Designing a nanobody against inorganic pyrophosphatase

The target is inorganic pyrophosphatase, the enzyme that splits pyrophosphate into phosphate.

Target sequence: MNFSILLALFMVFSAPAGQQQTKHPWHQVSPGKDAPRTVTAVVEIPRGSRAKYEIDKASGMIKLDRVLHSSMVYPTNYGFIPQSYCGDRDPLDILVISSVDLVPASLVDAKVIGVMRMTDSGDQDDKVIAVSKNDMAVNHINDISELPPHTMKEIVQFFQEYKNLEGKKVIIENVSGREVAQKIILESLDLYKKEFANKNLNHGN

Starting nanobody (VHH): QLQLVESGGGLVQAGGSMRLSCAASRNIFGYSVGWHRQAPGKQRELVAKIFISGTDYADSVKGRFTISRDNTKNTVYLQMNSLKVEDTAVYYCAASGYVDRETYWGQGTQVTVSS

Structure prediction before any mutation:
């Protein structure tokens, strides 16, 4: 065997640098292969936070929108379902119940258990409710009716009141189980496809 | 299964008052509950709805009817004041929430307003 041939084979396997890009968490992260029963959620706000972080749609970074005017704290981890779209032109929101506080911009596999149906200043603003699939403290819960009742009371109280000092009114309509939640998720995934099907999303928007 | 039972209907003079009750078979926290009515020859219409937080009323009853709930009794009330002959209908209680069904209905109660 020629020594030159062996040397050439070792030099062929360079990968181009710079082709490994940070994915846009809304447009370039999958909602998961088992959606809508289990979704991958992008965390924006840790449980216990007064810092209202939101995705910056242009950059894909998590940005501080504001500090809450209330002393109340988020009762669960809060984020969105990637590649979803709602009538308010935002991704579908999700509350992720876990025994730990999740860092902003992290991904979590979440089992969908229900939805809180609500409006915020007249706009439909439903919150999917899920448990962390990989958290043994909560992953036995399959439907929102199986949560401790006080857990839902705390979530409801937070969303009713957290904007009171901002002079905004939130109406919480009802709590629905996993089947209604899964239907809402599917509708939001379909609306995303319709809205973004013919747009070039690979470069940041 | 959530079951709803209406009571309090009957005959009342125009200008009078009446209170309807909707008793639920179990805890109604998490449900929205509404009163609907159907007059002879008319379509069923929403009259009033009580959410977890907030209420909504049909324009025709605003200021005359008040919906309220007592979660400790699993009961929703419709207080009807300044009744008109046009308020004559069968009144139905309806509840929405949780996985089992989108809407649960009661059997209805007749309200008759005489002139």

The site centers on a target strand running from V170 to S176. Around it lie the helical residues I144, S145, M152, V156, Q160 and V180, the loop residues D143 and G177, and R117 on another strand. Numbering is sequential along each chain and follows no antibody scheme.

Every structure and effect on binding here is a model's prediction, plausible but never measured. Each candidate is made from the best design so far, called the template, and compared with it.

1. What does F29W do in the binder's CDR1? Result: Computed binding goes up, and this becomes the template. Like phenylalanine, tryptophan rests against target M152, K153 and V156. Its larger ring may cover this mostly nonpolar patch more fully.

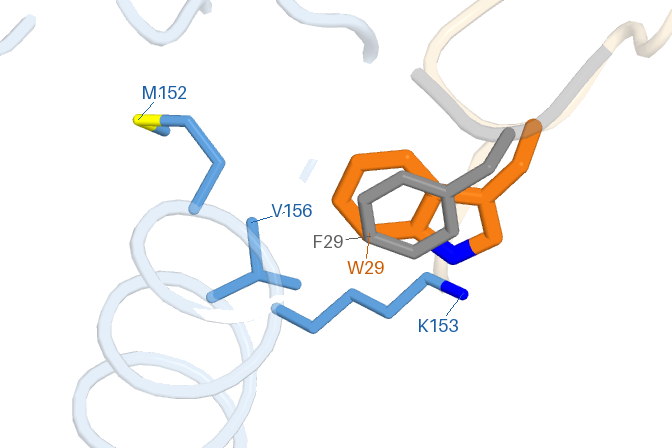
F29W beside target M152, K153 and V156, with the old side chain gray, the new one orange and target residues blue. Dashes in these pictures mark polar contacts in a single prediction; the text follows the consensus of the predictions, so the two can differ.

2. What if F51Y/S53T adds a hydroxyl and a methyl to CDR2? Result: Computed binding is about the same, so the template stays. Either ring at 51 lies against target I171 and E173. Threonine keeps serine's hydrogen bonds to target I172 and adds packing there, while binder D100 gains a hydrogen bond to the target's E179 backbone, without evident benefit.

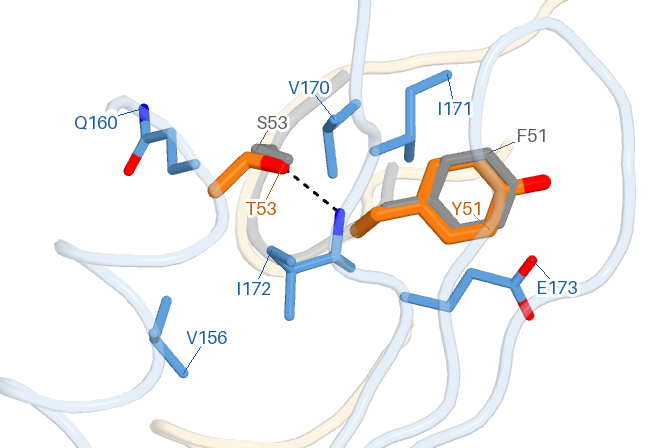
F51Y/S53T with target Q160, I171, I172 and E173.

3. How does G30R/Y31T/F51L/S96G, spanning all three CDRs, fare? Result: It is strongly disfavored by the calculation, which finds no reliable pose. In the template, G30 bonds backbone to backbone with target V175, and F51 covers target I171 and E173. Either contact may be disturbed, but no single mutation can be blamed.

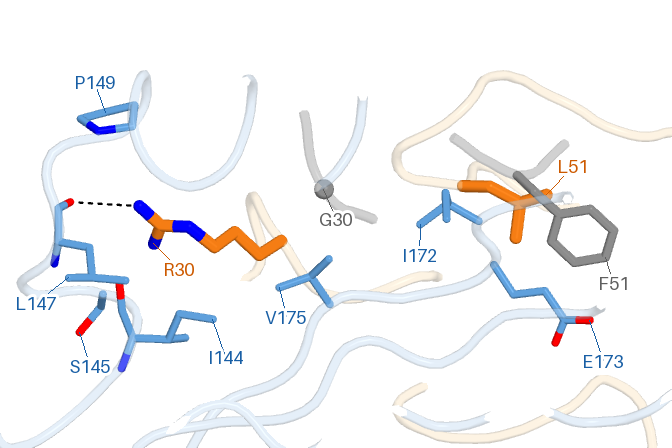
G30R/F51L with target I144, E173 and V175.

4. What follows when W29Q/Y98L replaces two aromatic residues? Result: A much weaker binder is expected, and its placement is uncertain. The mutations remove the ring on the target's M152 patch and the CDR3 ring against target S145 and V175. Losing both probably costs too much packing.

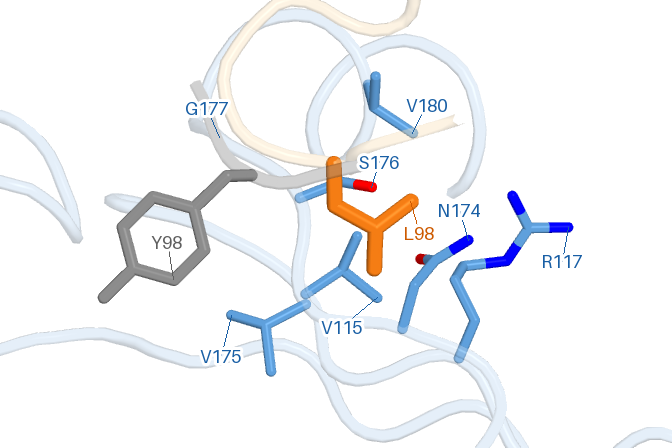
Y98L, overlaid on the template's pose, near target V175, S176 and G177.

5. What about S53F/S96T/G97L/Y98N, in CDR2 and CDR3? Result: Computed binding falls sharply, with no dependable pose. Bulky groups replace S53, which bonds to target I172, and G97, which skims target N174 to S176, while Y98 loses its ring. Crowding and lost packing are both possible causes.

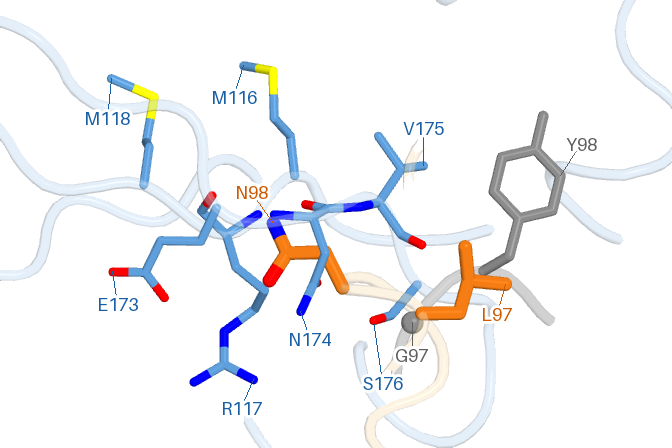
G97L/Y98N, overlaid on the template's pose, near target R117, N174, V175 and S176.

6. How does F51Y/V99D compare? Result: The modelled interaction gets stronger, and both mutations are carried forward. Y51 keeps the contacts with target I171 and E173. In CDR3, V99 only grazes target D143, S145 and G177, and aspartate makes no lasting contact, perhaps suiting a position open to water. Binder S96 also gains a backbone hydrogen bond to target N174.

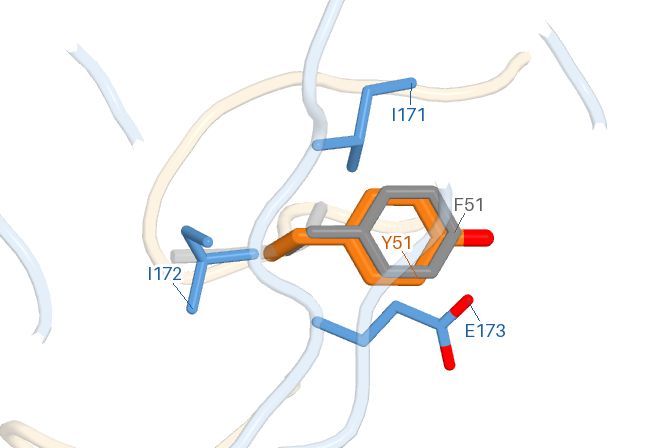
F51Y beside target I171, I172 and E173.

7. What does S53T do alone? Result: Computed binding holds roughly level, and the template keeps serine. Both residues touch target Q160 and I172 and hydrogen-bond to the I172 backbone, so either small hydroxyl side chain seems to fit. The bond from binder S96 to target N174 disappears at little apparent cost.

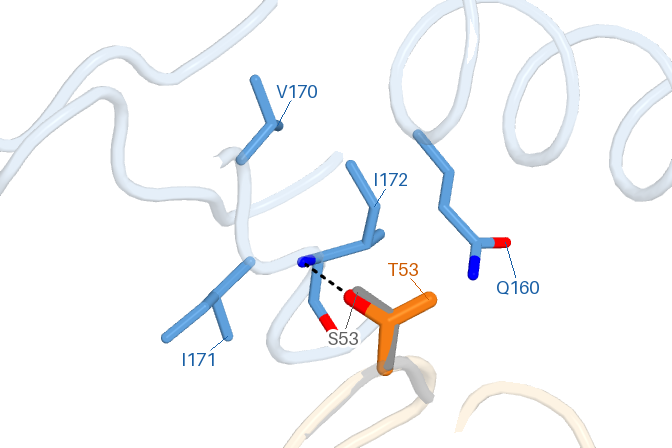
S53T beside target Q160, V170, I171 and I172.

8. Where does G30Q/D100H lead? Result: The pair is computed to be unfavorable. Q30 keeps the backbone bond to target V175 and adds packing on it, while H100 loses aspartate's faint contact with target S176 and V180. Elsewhere, binder Y98 stops packing against V175, S96 loses its bond to target N174, and R101 loses its salt bridge to target E179. This suggests an unsettled CDR3.

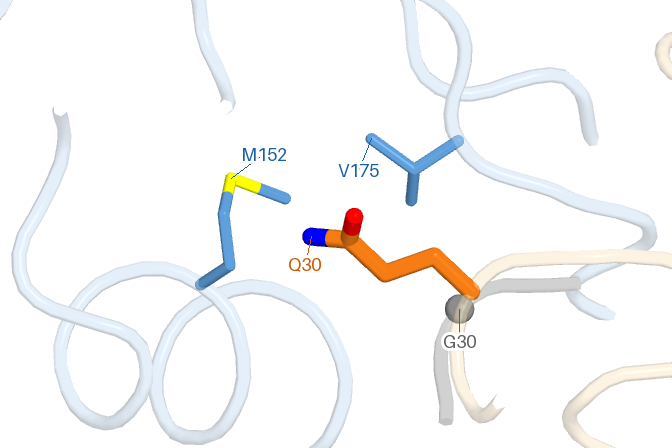
G30Q beside target M152 and V175.

9. What happens with W29F/Y51F/S53T/G97N? Result: The modelled interaction gets much weaker. F29 reaches target M152 but not K153 or V156, while the other mutated positions keep their partners. Binder Y98 shifts from target I144 and S145 toward V115, R117 and D126. The smaller ring at 29 or the displaced tyrosine may contribute.

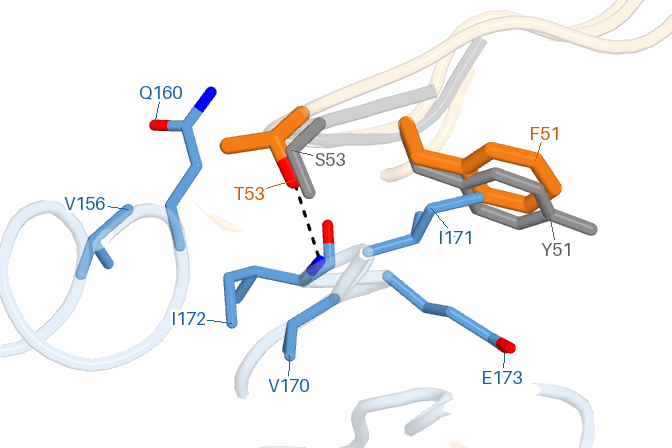
Y51F/S53T with target Q160, I171, I172 and E173.

10. How does the design respond to I52H/S96Q? Result: Computed binding drops steeply, and the model cannot settle on a pose. Binder I52 lies against target V156 and I172 to N174, pairing its backbone with I172 and E173. A polar ring may fit this seat poorly, though the longer side chain at 96 could also interfere.

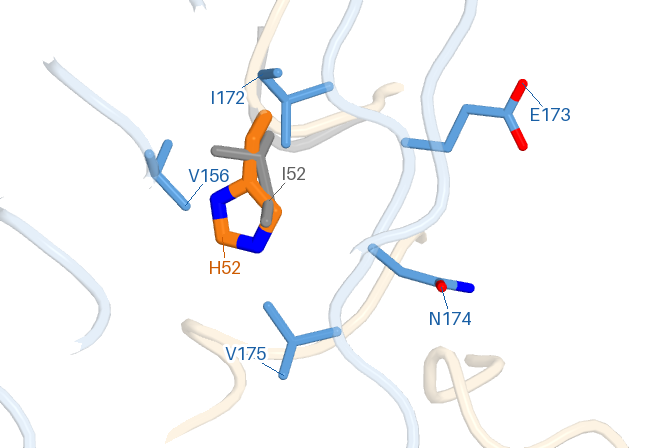
I52H, overlaid on the template's pose, near target V156 and I172 to V175.

11. What comes of shortening side chains in CDR1 and CDR3 with Y31S/R101N? Result: This candidate is expected to be a stronger binder and becomes the template. S31, like tyrosine, only brushes target E173 and N174. N101 gives up the salt bridge to target E179 and sits lightly by R117 and V180. Binder S32 and S96 lose bonds to target N174, and Y98 leaves target I144. In exchange, I52 meets target V175, and G97 and Y98 hydrogen-bond to target S176 and D143 respectively, suggesting that the loops reseat.

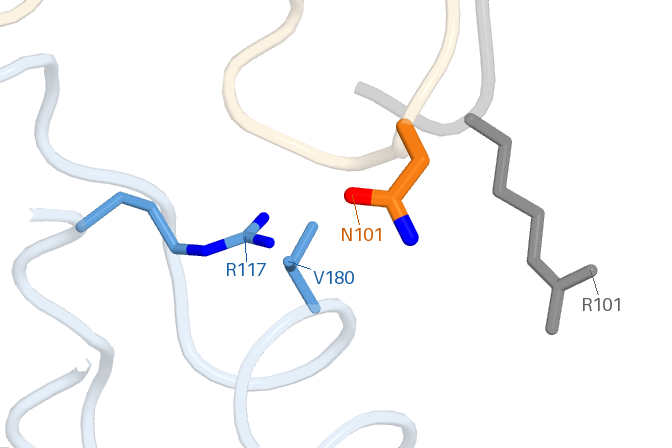
R101N near target R117 and V180, with the old binder overlaid on the new pose.

12. What does S31Y do by itself? Result: Computed binding goes down, which isolates a preference for serine in this template. Neither residue makes much contact, but with tyrosine, binder I52 loses packing on target E173 and V175, and S53 on target I172, even as the bonds to target N174 return. The ring may indirectly loosen CDR2.

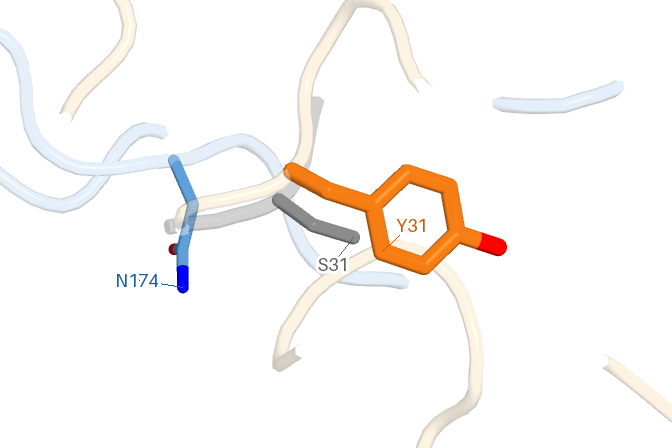
S31Y beside target N174.

13. How do the more polar residues of I52T/S53D fare in CDR2? Result: They are computed to be highly unfavorable, leaving no trustworthy pose. Threonine offers less nonpolar surface than isoleucine, and aspartate puts a charge where a hydroxyl bonds to the target's I172 backbone. Either could disrupt the pairing with the strand.

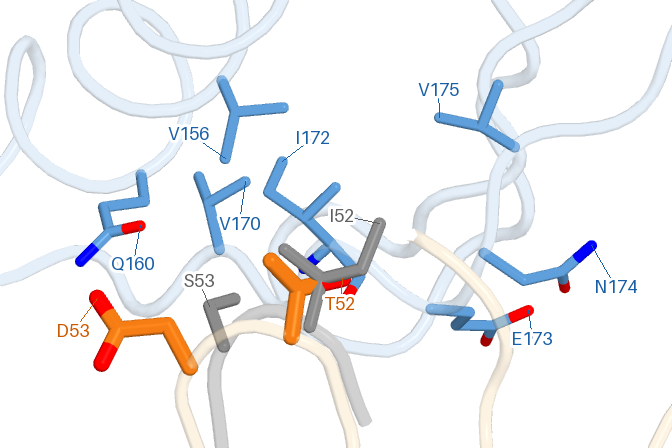
I52T/S53D, overlaid on the template's pose, near target V156, Q160 and I172 to V175.

14. What if G30F/S31Y puts neighboring rings into CDR1? Result: The calculation disfavors it. F30 adds packing against target M152 and V175, but binder I52 loses V175, and G97 and Y98 lose bonds to target S176 and S145 respectively. Since S31Y is unfavorable alone, this says little about a ring at 30.

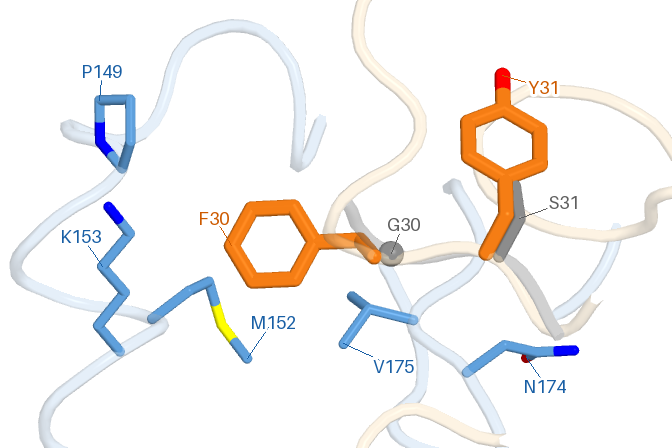
G30F/S31Y with target M152, N174 and V175.

15. What is the effect of S53D/Y98M? Result: A far weaker binder is expected, with no clear placement. Methionine cannot reproduce tyrosine's side-chain hydrogen bonds to target D143 and S145, and aspartate again replaces the hydroxyl beside target I172. Their shares of the loss cannot be separated.

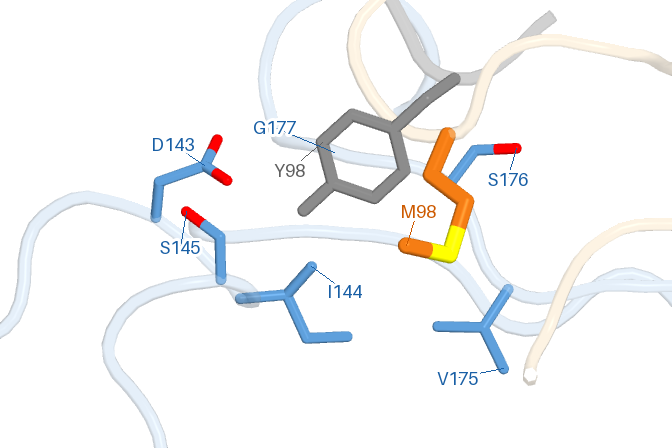
Y98M with target D143, S145 and V175 to G177.

16. How does S32R/Y98F, in CDR1 and CDR3, turn out? Result: Computed binding goes far down. R32 gains a salt bridge to target E173 and a hydrogen bond to N174. However, F98 retains only a glancing contact with target S176, and binder I52 loses target V156 and V175. The missing hydroxyl may release the ring, or arginine's bulk may shift the loops.

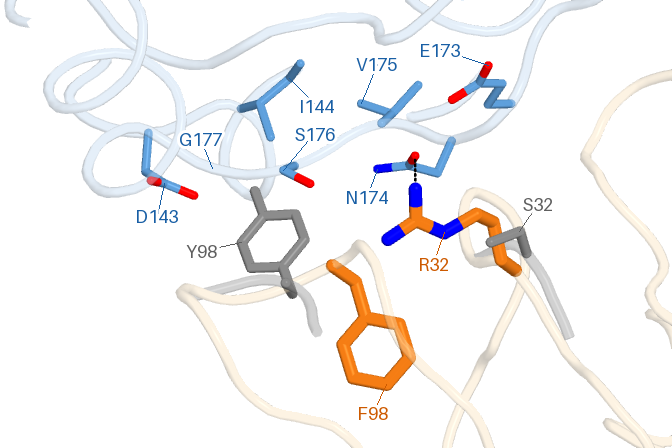
S32R/Y98F with target D143, E173, N174 and S176.

17. What does G30Y/Y51F/S53T/G97N bring? Result: It is favored by the calculation and becomes the template. Y30 keeps the backbone bond to target V175 and nestles against I144, M152 and V175, while binder W29 leaves its patch. F51 and T53 preserve the CDR2 contacts, N97 loses the bond to target S176, and N101 gains packing on target V180. Y30 is a plausible source of the gain, but it is not tested alone. The other three mutations also appear in candidate 9, so their company evidently matters.

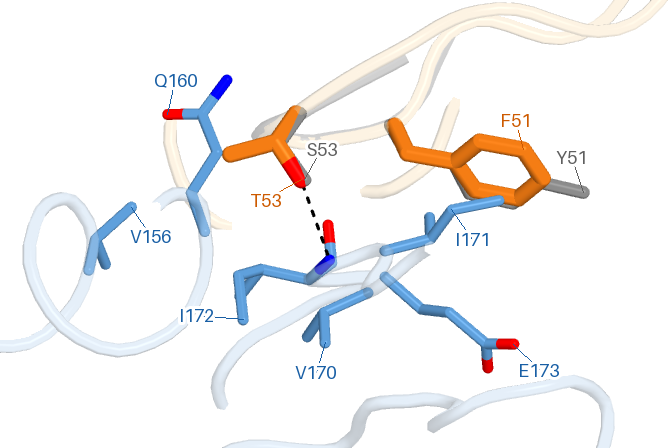
Y51F/S53T beside target Q160, I171, I172 and E173.

Candidate 17 is the best design overall, carrying F29W/G30Y/Y31S/S53T/G97N/V99D/R101N. It is predicted to be a much stronger binder than the start, and its interface is modelled with confidence.

Final sequence: QLQLVESGGGLVQAGGSMRLSCAASRNIWYSSVGWHRQAPGKQRELVAKIFITGTDYADSVKGRFTISRDNTKNTVYLQMNSLKVEDTAVYYCAASNYDDNETYWGQGTQVTVSS

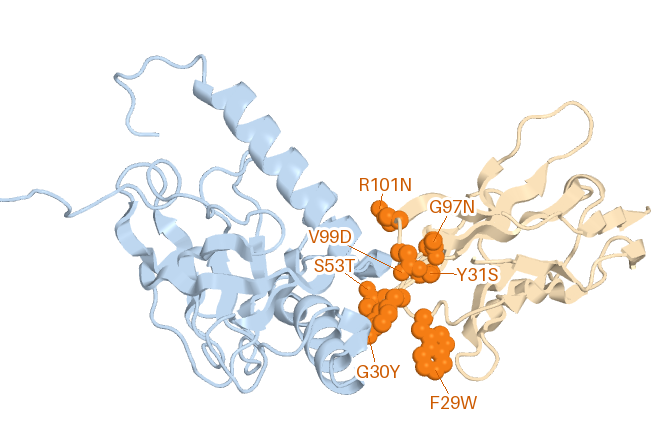
The final complex, with the target pale blue, the binder pale orange and side chains that differ from the start as orange spheres.

The predictions favor a binder that pairs its backbone with the target's I172 to G177 stretch, through positions 30, 52, 53 and 98, and packs side chains around it. In CDR2, that means phenylalanine or tyrosine at 51, isoleucine at 52, and serine or threonine at 53. In CDR1, they favor a large aromatic reaching target M152, from W29 or Y30, with a small serine at 31. In CDR3, tyrosine at 98 supplies both packing and hydrogen bonds to target D143 and S145.

The calculation argues against tyrosine at 31. It also disfavors every candidate that replaces Y98, makes 52 polar, or puts a charged or bulky residue at 53, although those mutations always come with others. A new salt bridge is no assurance of better computed binding when these central contacts are lost.